Researcher: The surface this nanobody covers, on a DUF1934 domain-containing protein from Paenisporosarcina, is mostly strands rich in hydrophobic side chains, bordered by acidic loops.

The target is: MNTKVKVRLKTTIRQPNEEPEIYELWATGTLIEKDETSYLKYAEVQDDKDVNTTVKMGETEALVLRSGGINMRLPFIKDSEQTGSYDSEYGMLMVTTNTRQMTFEQNEHDGHFVVQYDLDVSGQPVGEYTLEFHYTEGSQ

The starting binder is: EVQLVESGGGLVQPGRSLTLSCAASGFTFSALIEGWYRQAPGKQRELVAAILIVGTNYADSVKGRFTISRDNAKNSIYLQMNSLRPEDTALYYCAALLILLTPHYWGQGTQVTVSS

Computed backbone of the complex, before any changes:
């Protein structure tokens, strides 16, 4: 089942002894519901290149995939460490997510998915990330 | 708000050297990826050099001639360009990726022209 949605992504980054950095993104996309699993798909333009994002949302497991101008795999398992990748024109980076919190709430018209995790890049701590996806059904 | 400002471009003769600087404000250069790109007229923008968390990456055309570096105290990155060739003529951009799910931040560019 495919539903058109408006998507807001809010990313918060916290590093020791620094003010949080916040980034917000708005996009249009599609909510795909399949076998009791919800997927959020949206496209954006980054650095004049198309990037397609797919988010597998859940309460215990999640996955963020990006392809096109950026190729990225961010796996999340609640209370667990997972290894992903970021492959771009810079070369490939191994990334590690250590997920602290994950919530997913959805009704007929909107959904809210949040994951909070520590990010390591090639074994080096980078910071604490909070990804907040909010999507709302478009009725037209 | 994040800004990147490049400096150090100019007109130089082949075989000479230049150092480009990129100063950041609104964030600290402890981001995931920082780098230099260039775009010659009529060509696509290409990566020149990047600092990753644990290493560096260079375009094949500049390996051995260019060196990227970072000075965290000055919140700046640099590109040392040695043995410059006419093919290095381009508008050079500084870029930073602060987080994995956001776009890169870009500077306005500094022109490097290598000619006799």
């Amino acid at each position: 089942m495919n539903t058109k949605v408006k998507v807001r992504l809010k990313t918060t980054i916290r590093q020791p002894n620094e003010e949080p950095e916040i980034y917000e993104l708005w996009a249009t996309g599609t909510l795909i519901e399949k076998d009791e699993t919800s997927y959020l798909k949206y496209a954006e333009v980054q650095d004049d290149k198309d990037v397609n994002t797919t988010v597998k949302m859940g309460e215990t497991e999640a996955l963020v995939l990006r392809s096109g101008g950026i190729n990225m795999r961010l796996p999340f398992i609640k209370d667990s460490e997972q290894t992903g990748s970021y492959d771009s024109e810079y070369g490939m980076l191994m990334v590690t997510t250590n997920t602290r919190q994950m919530t997913f709430e959805q009704n007929e018209h909107d959904g809210h998915f949040v994951v909070q995790y520590d990010l390591d890049v090639s074994g080096q701590p980078v910071g604490e990330y909070t990804l907040e996806f909010h999507y709302t059904e478009g009725s037209q | 708000e994040v800004q990147l400002v490049e400096s150090g471009g100019g007109l130089v003769q082949p075989g000479r050297s230049l150092t480009l600087s990129c100063a950041a404000s609104g964030f600290t250069f402890s981001a995931l990826i920082e780098g230099w790109y260039r775009q010659a007229p009529g060509k696509q923008r290409e990566l020149v050099a990047a600092i990753l968390i644990v290493g560096t990456n260079y375009a094949d055309s500049v390996k051995g001639r260019f060196t990227i570096s970072r000075d965290n105290a000055k919140n700046s990155i640099y590109l040392q360009m040695n043995s410059l060739r006419p093919e290095d003529t381009a508008l050079y951009y500084c870029a930073a990726l602060l987080i994995l799910l956001t776009p890169h931040y870009w500077g306005q560019g500094t022109q490097v022209t290598v000619s006799s």

Modeller: Numbering runs sequentially along each chain, without an antibody scheme. All structures are computed, and every verdict on binding is a prediction from a modelled interface, not a measurement.

Researcher: What does I53L/T102V do?

Modeller: It is predicted to be tolerated, with no real gain, so the starting design remains the current lead. In CDR2, Leu53 meets target Val121 and Gln124 as isoleucine does. In CDR3, Val102 keeps the contact with target Tyr23 and adds a backbone hydrogen bond to target Gln46.

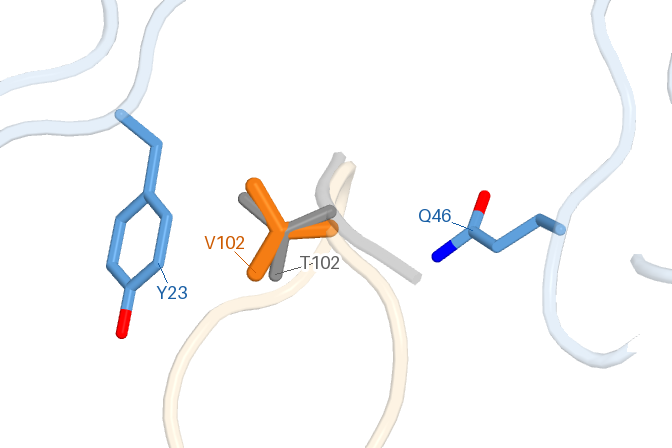
T102V beside target Tyr23 and Gln46, with the old side chain gray, the new one orange and target residues blue. Dashes in these pictures mark polar contacts in a single prediction; the description keeps to bonds found in a majority of the models.

Researcher: And H104D?

Modeller: That replacement is predicted to be severely damaging. His104 in CDR3 hydrogen-bonds to target Asp47 and Tyr90, whereas the aspartate design cannot be placed reliably. A negative charge beside that target aspartate is a plausible cause.

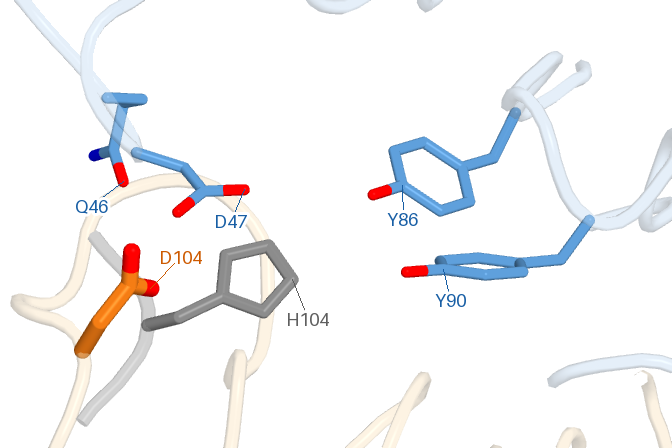
H104D among target Gln46, Asp47, Tyr86 and Tyr90.

Researcher: How about N57D/Y105D?

Modeller: The pair is predicted to be damaging. Asn57 in CDR2 only grazes target Glu89, Tyr90 and Gly91, and Tyr105 in CDR3 has no lasting partner. The new pose is uncertain, so repulsion from the acidic loops is only a guess.

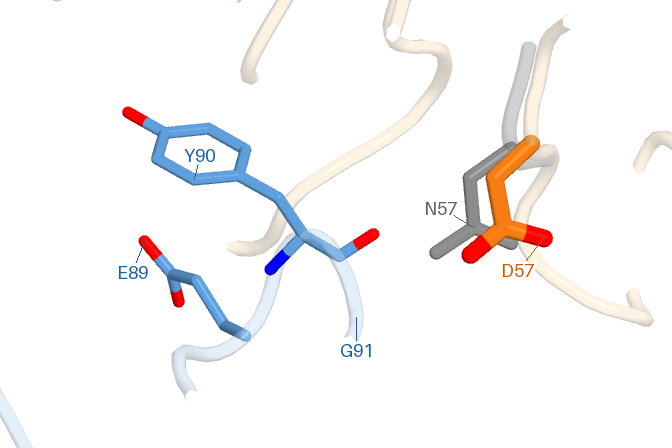
N57D laid onto the earlier pose, near target Glu89, Tyr90 and Gly91.

Researcher: What happens with F29S?

Modeller: It is predicted to be advantageous, and this design becomes the current lead. Phe29 in CDR1 has no stable contact, but Ser29 rests against target Gln15 and hydrogen-bonds to target Glu21 through both backbone and side chain. Binder Thr28 now bonds to that glutamate too. A small hydroxyl donor seems to suit this polar edge.

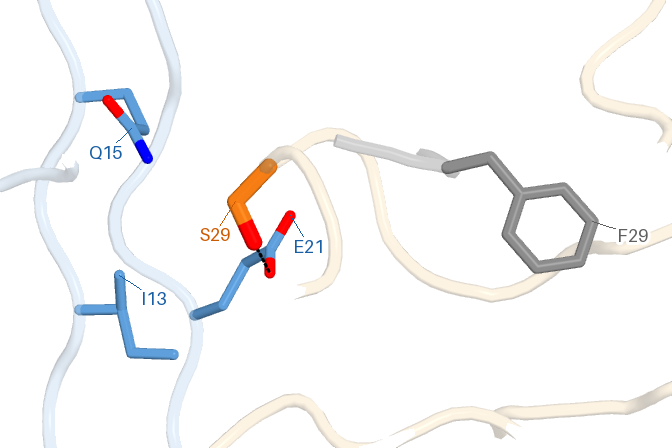
F29S near target Ile13, Gln15 and Glu21, with the old binder laid onto the new pose.

Researcher: What about N57W/P103D on that background?

Modeller: The prediction is that it is strongly damaging. Asn57's hydrogen bond to the backbone of target Tyr90 gives way to a glancing tryptophan contact. Asp103 in CDR3 touches target Gln46 as proline does, but may loosen the loop or repel target Asp47. Neither replacement can be singled out.

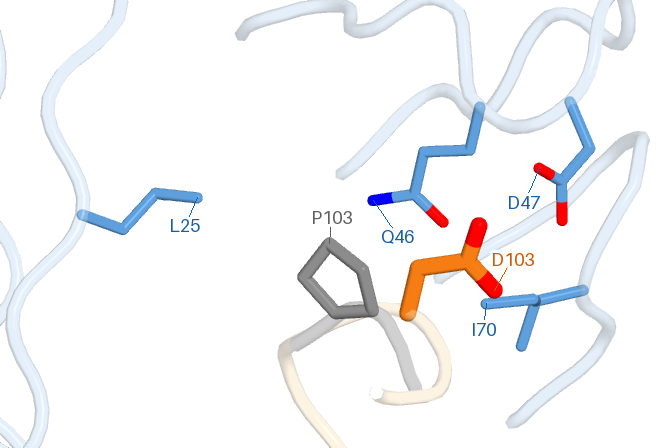
P103D with target Leu25, Gln46, Asp47 and Ile70.

Researcher: And S29L/P103Q?

Modeller: This is predicted to be highly damaging. Leu29 has no hydroxyl and loses serine's hold on target Gln15 and Glu21. Binder Gln103 still meets target Gln46, but the nanobody shifts position.

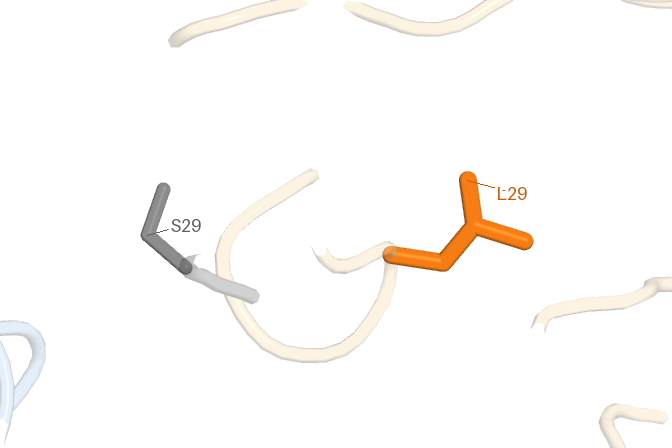
S29L, with the old binder laid onto the new pose and no target residue near enough to draw.

Researcher: How does T28K/L100Q fare?

Modeller: It is predicted to be damaging. Lys28 gives up threonine's hydrogen bonds to target Glu18 and Glu21. Leu100 in CDR3 nestles against target Met72, Tyr86 and Leu119; glutamine keeps the backbone bond to target Arg66 but lies against target Tyr129 and Leu131 instead. An amide may suit this greasy patch poorly, though either replacement could contribute.

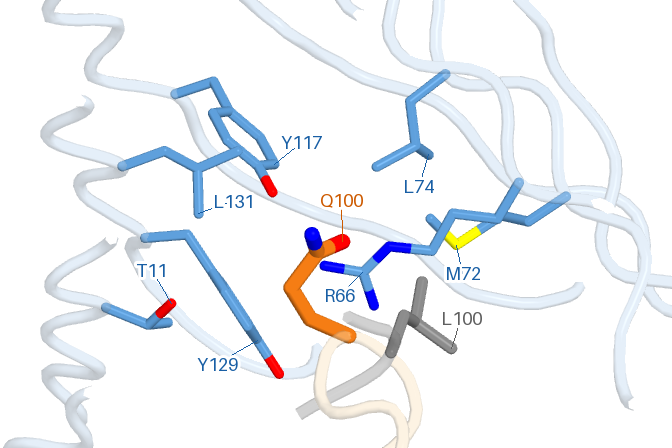
L100Q among target Arg66, Met72, Tyr129 and Leu131.

Researcher: What of S29I/P103R?

Modeller: That design is predicted to be severely damaging. Ile29 loses the contacts with target Gln15 and Glu21, Arg103 hardly reaches target Gln46, and the pose moves. Losing either the hydroxyl or proline's rigidity could be responsible.

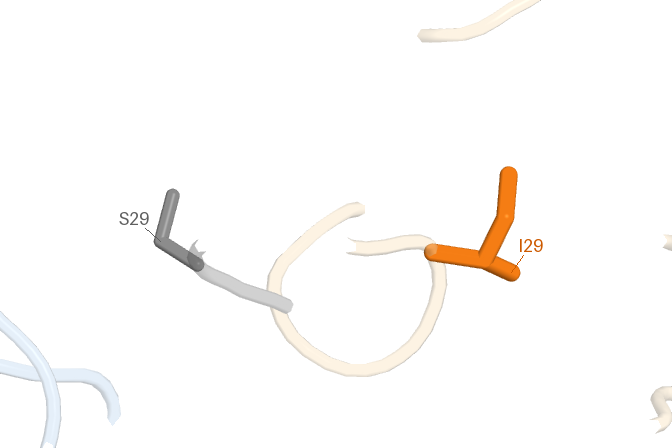
S29I, with the old binder laid onto the new pose and no target residue within drawing range.

Researcher: And L98P/H104T, both in CDR3?

Modeller: Together they are predicted to be damaging. Pro98 still touches target Tyr23 but loses leucine's backbone hydrogen bond to target Tyr129. Thr104, perhaps too short, forfeits histidine's bonds to target Asp47 and Tyr90.

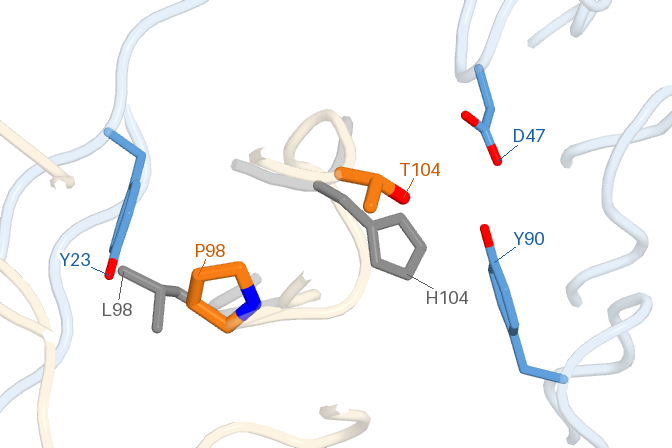
L98P/H104T with target Tyr23, Asp47 and Tyr90.

Researcher: What comes of T28S/I99L?

Modeller: The pair is predicted to be advantageous, and both join F29S in the current lead. Ser28 keeps the bonds to target Glu21, though not to target Glu18. Leu99 in CDR3 retains isoleucine's contacts with target Thr11, Ile13 and Tyr23, and also reaches target Tyr129. Its different branching may fit the strands better, but the credit cannot be divided.

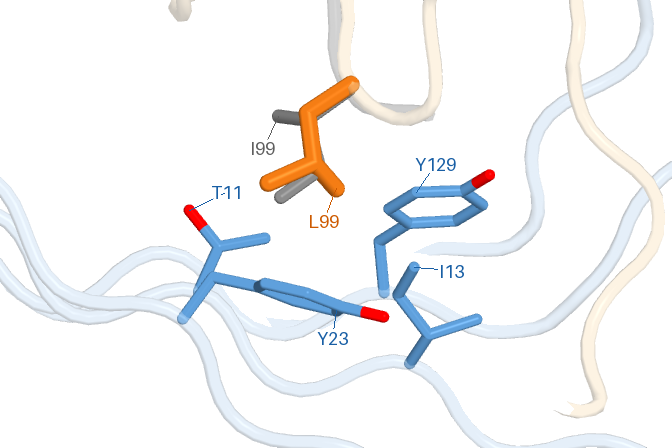
I99L against target Thr11, Ile13, Tyr23 and Tyr129.

Researcher: How about E34M/I53V?

Modeller: This is predicted to be advantageous, so the current lead takes both. Neither glutamate nor methionine at CDR1 position 34 steadily touches the target, and Val53 covers target Val121, Gln124 and Val126 just as isoleucine does. The contacts leave the gain unexplained.

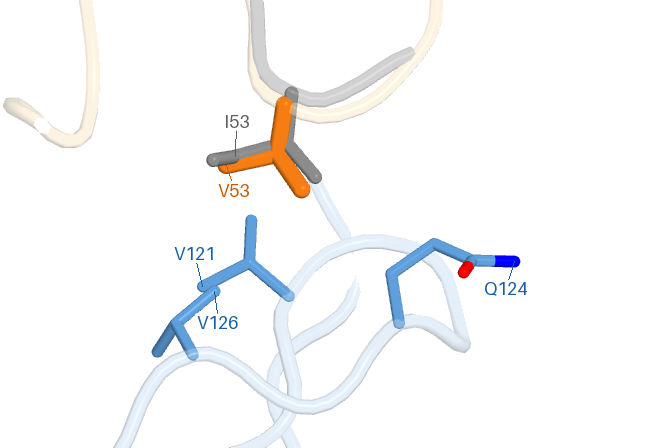
I53V beside target Val121, Gln124 and Val126.

Researcher: And S29I/P103Q?

Modeller: It is predicted to be very damaging. Ile29 drops serine's contacts with target Gln15 and Glu21, and Gln103 only brushes target Gln46. The binder shifts, and its Ser28 loses the backbone bond to target Glu21, suggesting that the CDR1 anchor comes loose.

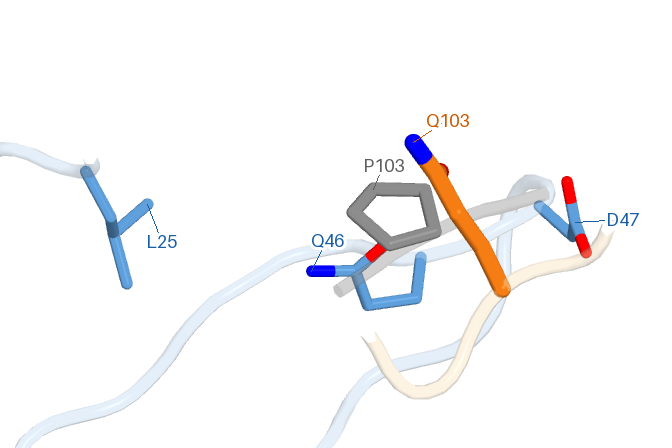
P103Q near target Leu25, Gln46 and Asp47.

Researcher: What does L100G do?

Modeller: This single replacement is predicted to be severely damaging. Glycine cannot reproduce leucine's packing against target Met72, Tyr86 and Leu119, and the backbone bond to target Arg66 goes too. Even binder Ser29 loses its contacts, so Leu100 probably helps seat the wider interface.

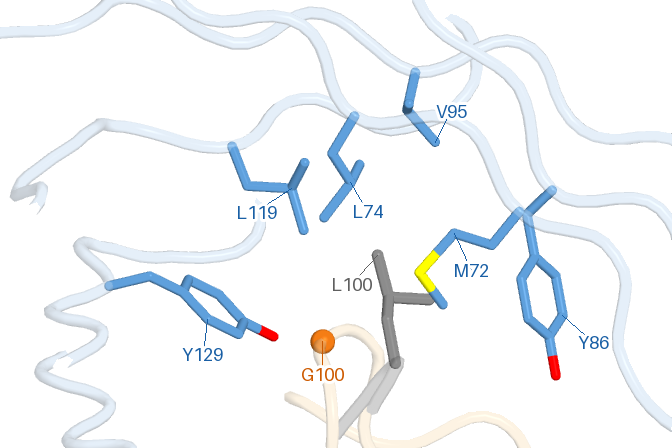
L100G among target Met72, Leu74, Tyr86 and Leu119.

Researcher: And S28K?

Modeller: It is predicted to be tolerated, leaving the current lead unchanged. Both residues bond to target Glu21 through the backbone, which needs no particular side chain. That hints that L100Q is the costly half of T28K/L100Q, although the backgrounds differ.

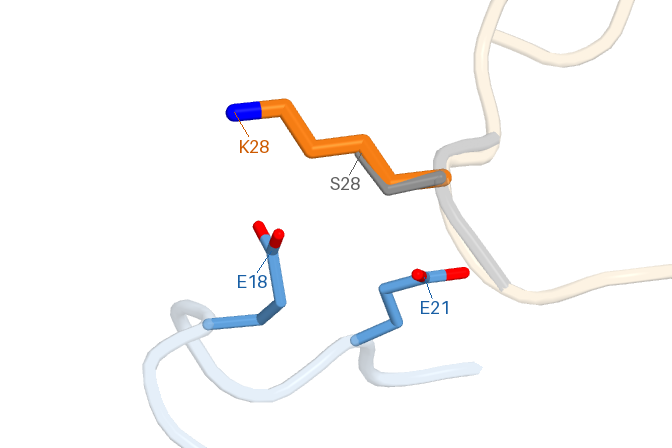
S28K beside target Glu18 and Glu21.

Researcher: What about P103R/H104E?

Modeller: The combination is predicted to be strongly damaging. Arg103 keeps touching target Gln46 and adds a backbone bond to it. Glu104 retains target Tyr90 and forms a salt bridge with target Lys49, but loses histidine's bonds to target Asp47 and brings negative charge near both that residue and target Glu89. The pose shifts and binder Ser29 lets go.

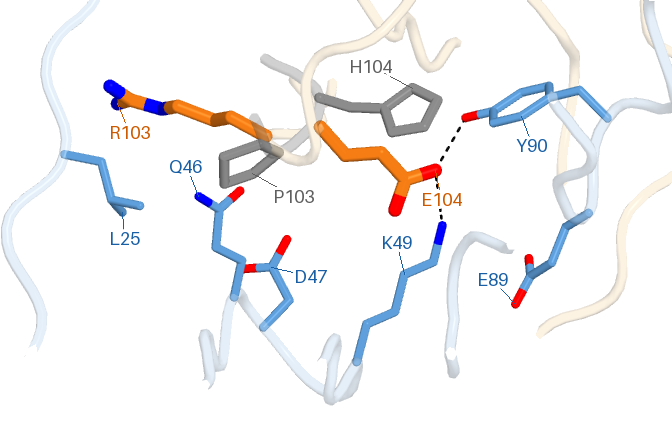
P103R/H104E with target Gln46, Asp47, Lys49, Glu89 and Tyr90.

Researcher: And L97Q/L100G?

Modeller: This design is predicted to be highly damaging. Gln97 in CDR3 trades packing against target Tyr86 for a hydrogen bond. Gly100 makes backbone bonds to target Arg66 and Tyr86, but leucine's packing is gone and the binder moves. New polar bonds apparently cannot replace that hydrophobic bulk.

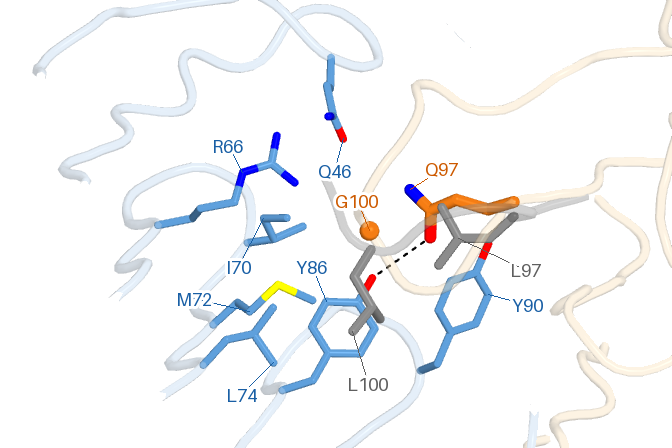
L97Q/L100G among target Arg66, Met72, Tyr86 and Tyr90.

Researcher: How does H104E fare alone?

Modeller: It is predicted to be damaging. Glutamate keeps the bond to target Tyr90 and pairs with target Lys49, yet loses target Asp47. Together with H104D, this suggests that an acid is a poor match here.

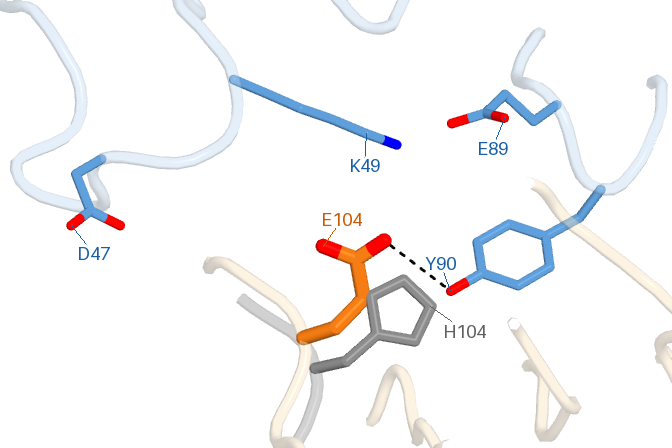
H104E with target Asp47, Lys49, Glu89 and Tyr90.

Researcher: And L98V/H104E?

Modeller: That pair is predicted to be damaging as well. Val98 preserves leucine's contact with target Tyr23, while Glu104 again holds target Tyr90 without target Asp47. Given its effect alone, H104E probably accounts for the loss.

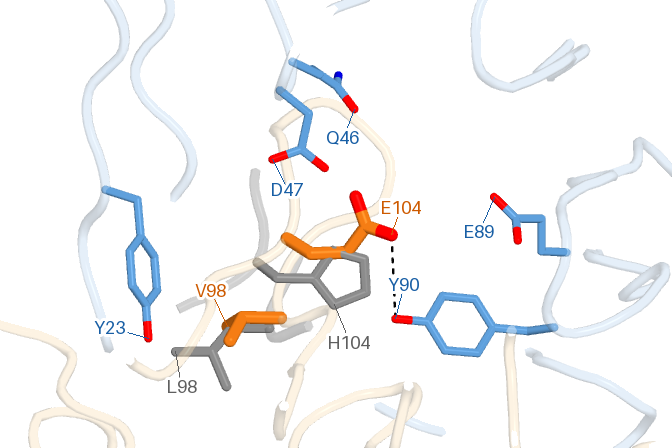
L98V/H104E near target Tyr23, Asp47, Glu89 and Tyr90.

Researcher: Which design comes out best overall?

Modeller: The one carrying T28S/F29S/E34M/I53V/I99L, which is predicted to bind far better than the start and has a confidently modelled interface.

Its sequence is: EVQLVESGGGLVQPGRSLTLSCAASGFSSSALIMGWYRQAPGKQRELVAAILVVGTNYADSVKGRFTISRDNAKNSIYLQMNSLRPEDTALYYCAALLLLLTPHYWGQGTQVTVSS

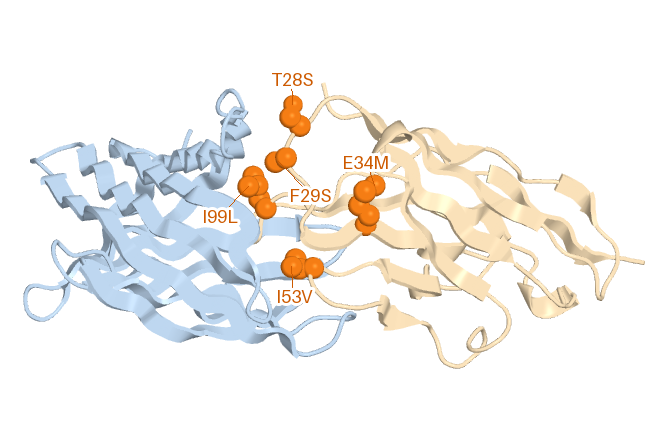
The whole final complex, with the target pale blue, the binder pale orange and side chains that differ from the start as orange spheres.

Researcher: So what does this target want from a binder?

Modeller: The predictions favor a hydrophobic centre with polar anchors. Binder leucines 97 to 101 cover the strands, with Leu100's bulk against target Met72, Tyr86 and Leu119 the best-supported requirement. Binder Leu32, Val53 and Val54 cover the target's Val121 to Val126 stretch, while binder Ile33, Tyr37, Leu47, Ala50 and Leu52 surround target Tyr90.

For anchors, they favor a small hydroxyl side chain at binder position 29, facing target Glu21, and histidine at 104, bridging target Asp47 and Tyr90. Binder position 28 accepts serine or lysine, and 53 accepts several aliphatic residues. They disfavor stripping away Leu100's side chain, acids at 104 and large hydrophobic residues at 29. Keeping binder Pro103 also looks prudent, though its replacements only ever appear alongside others.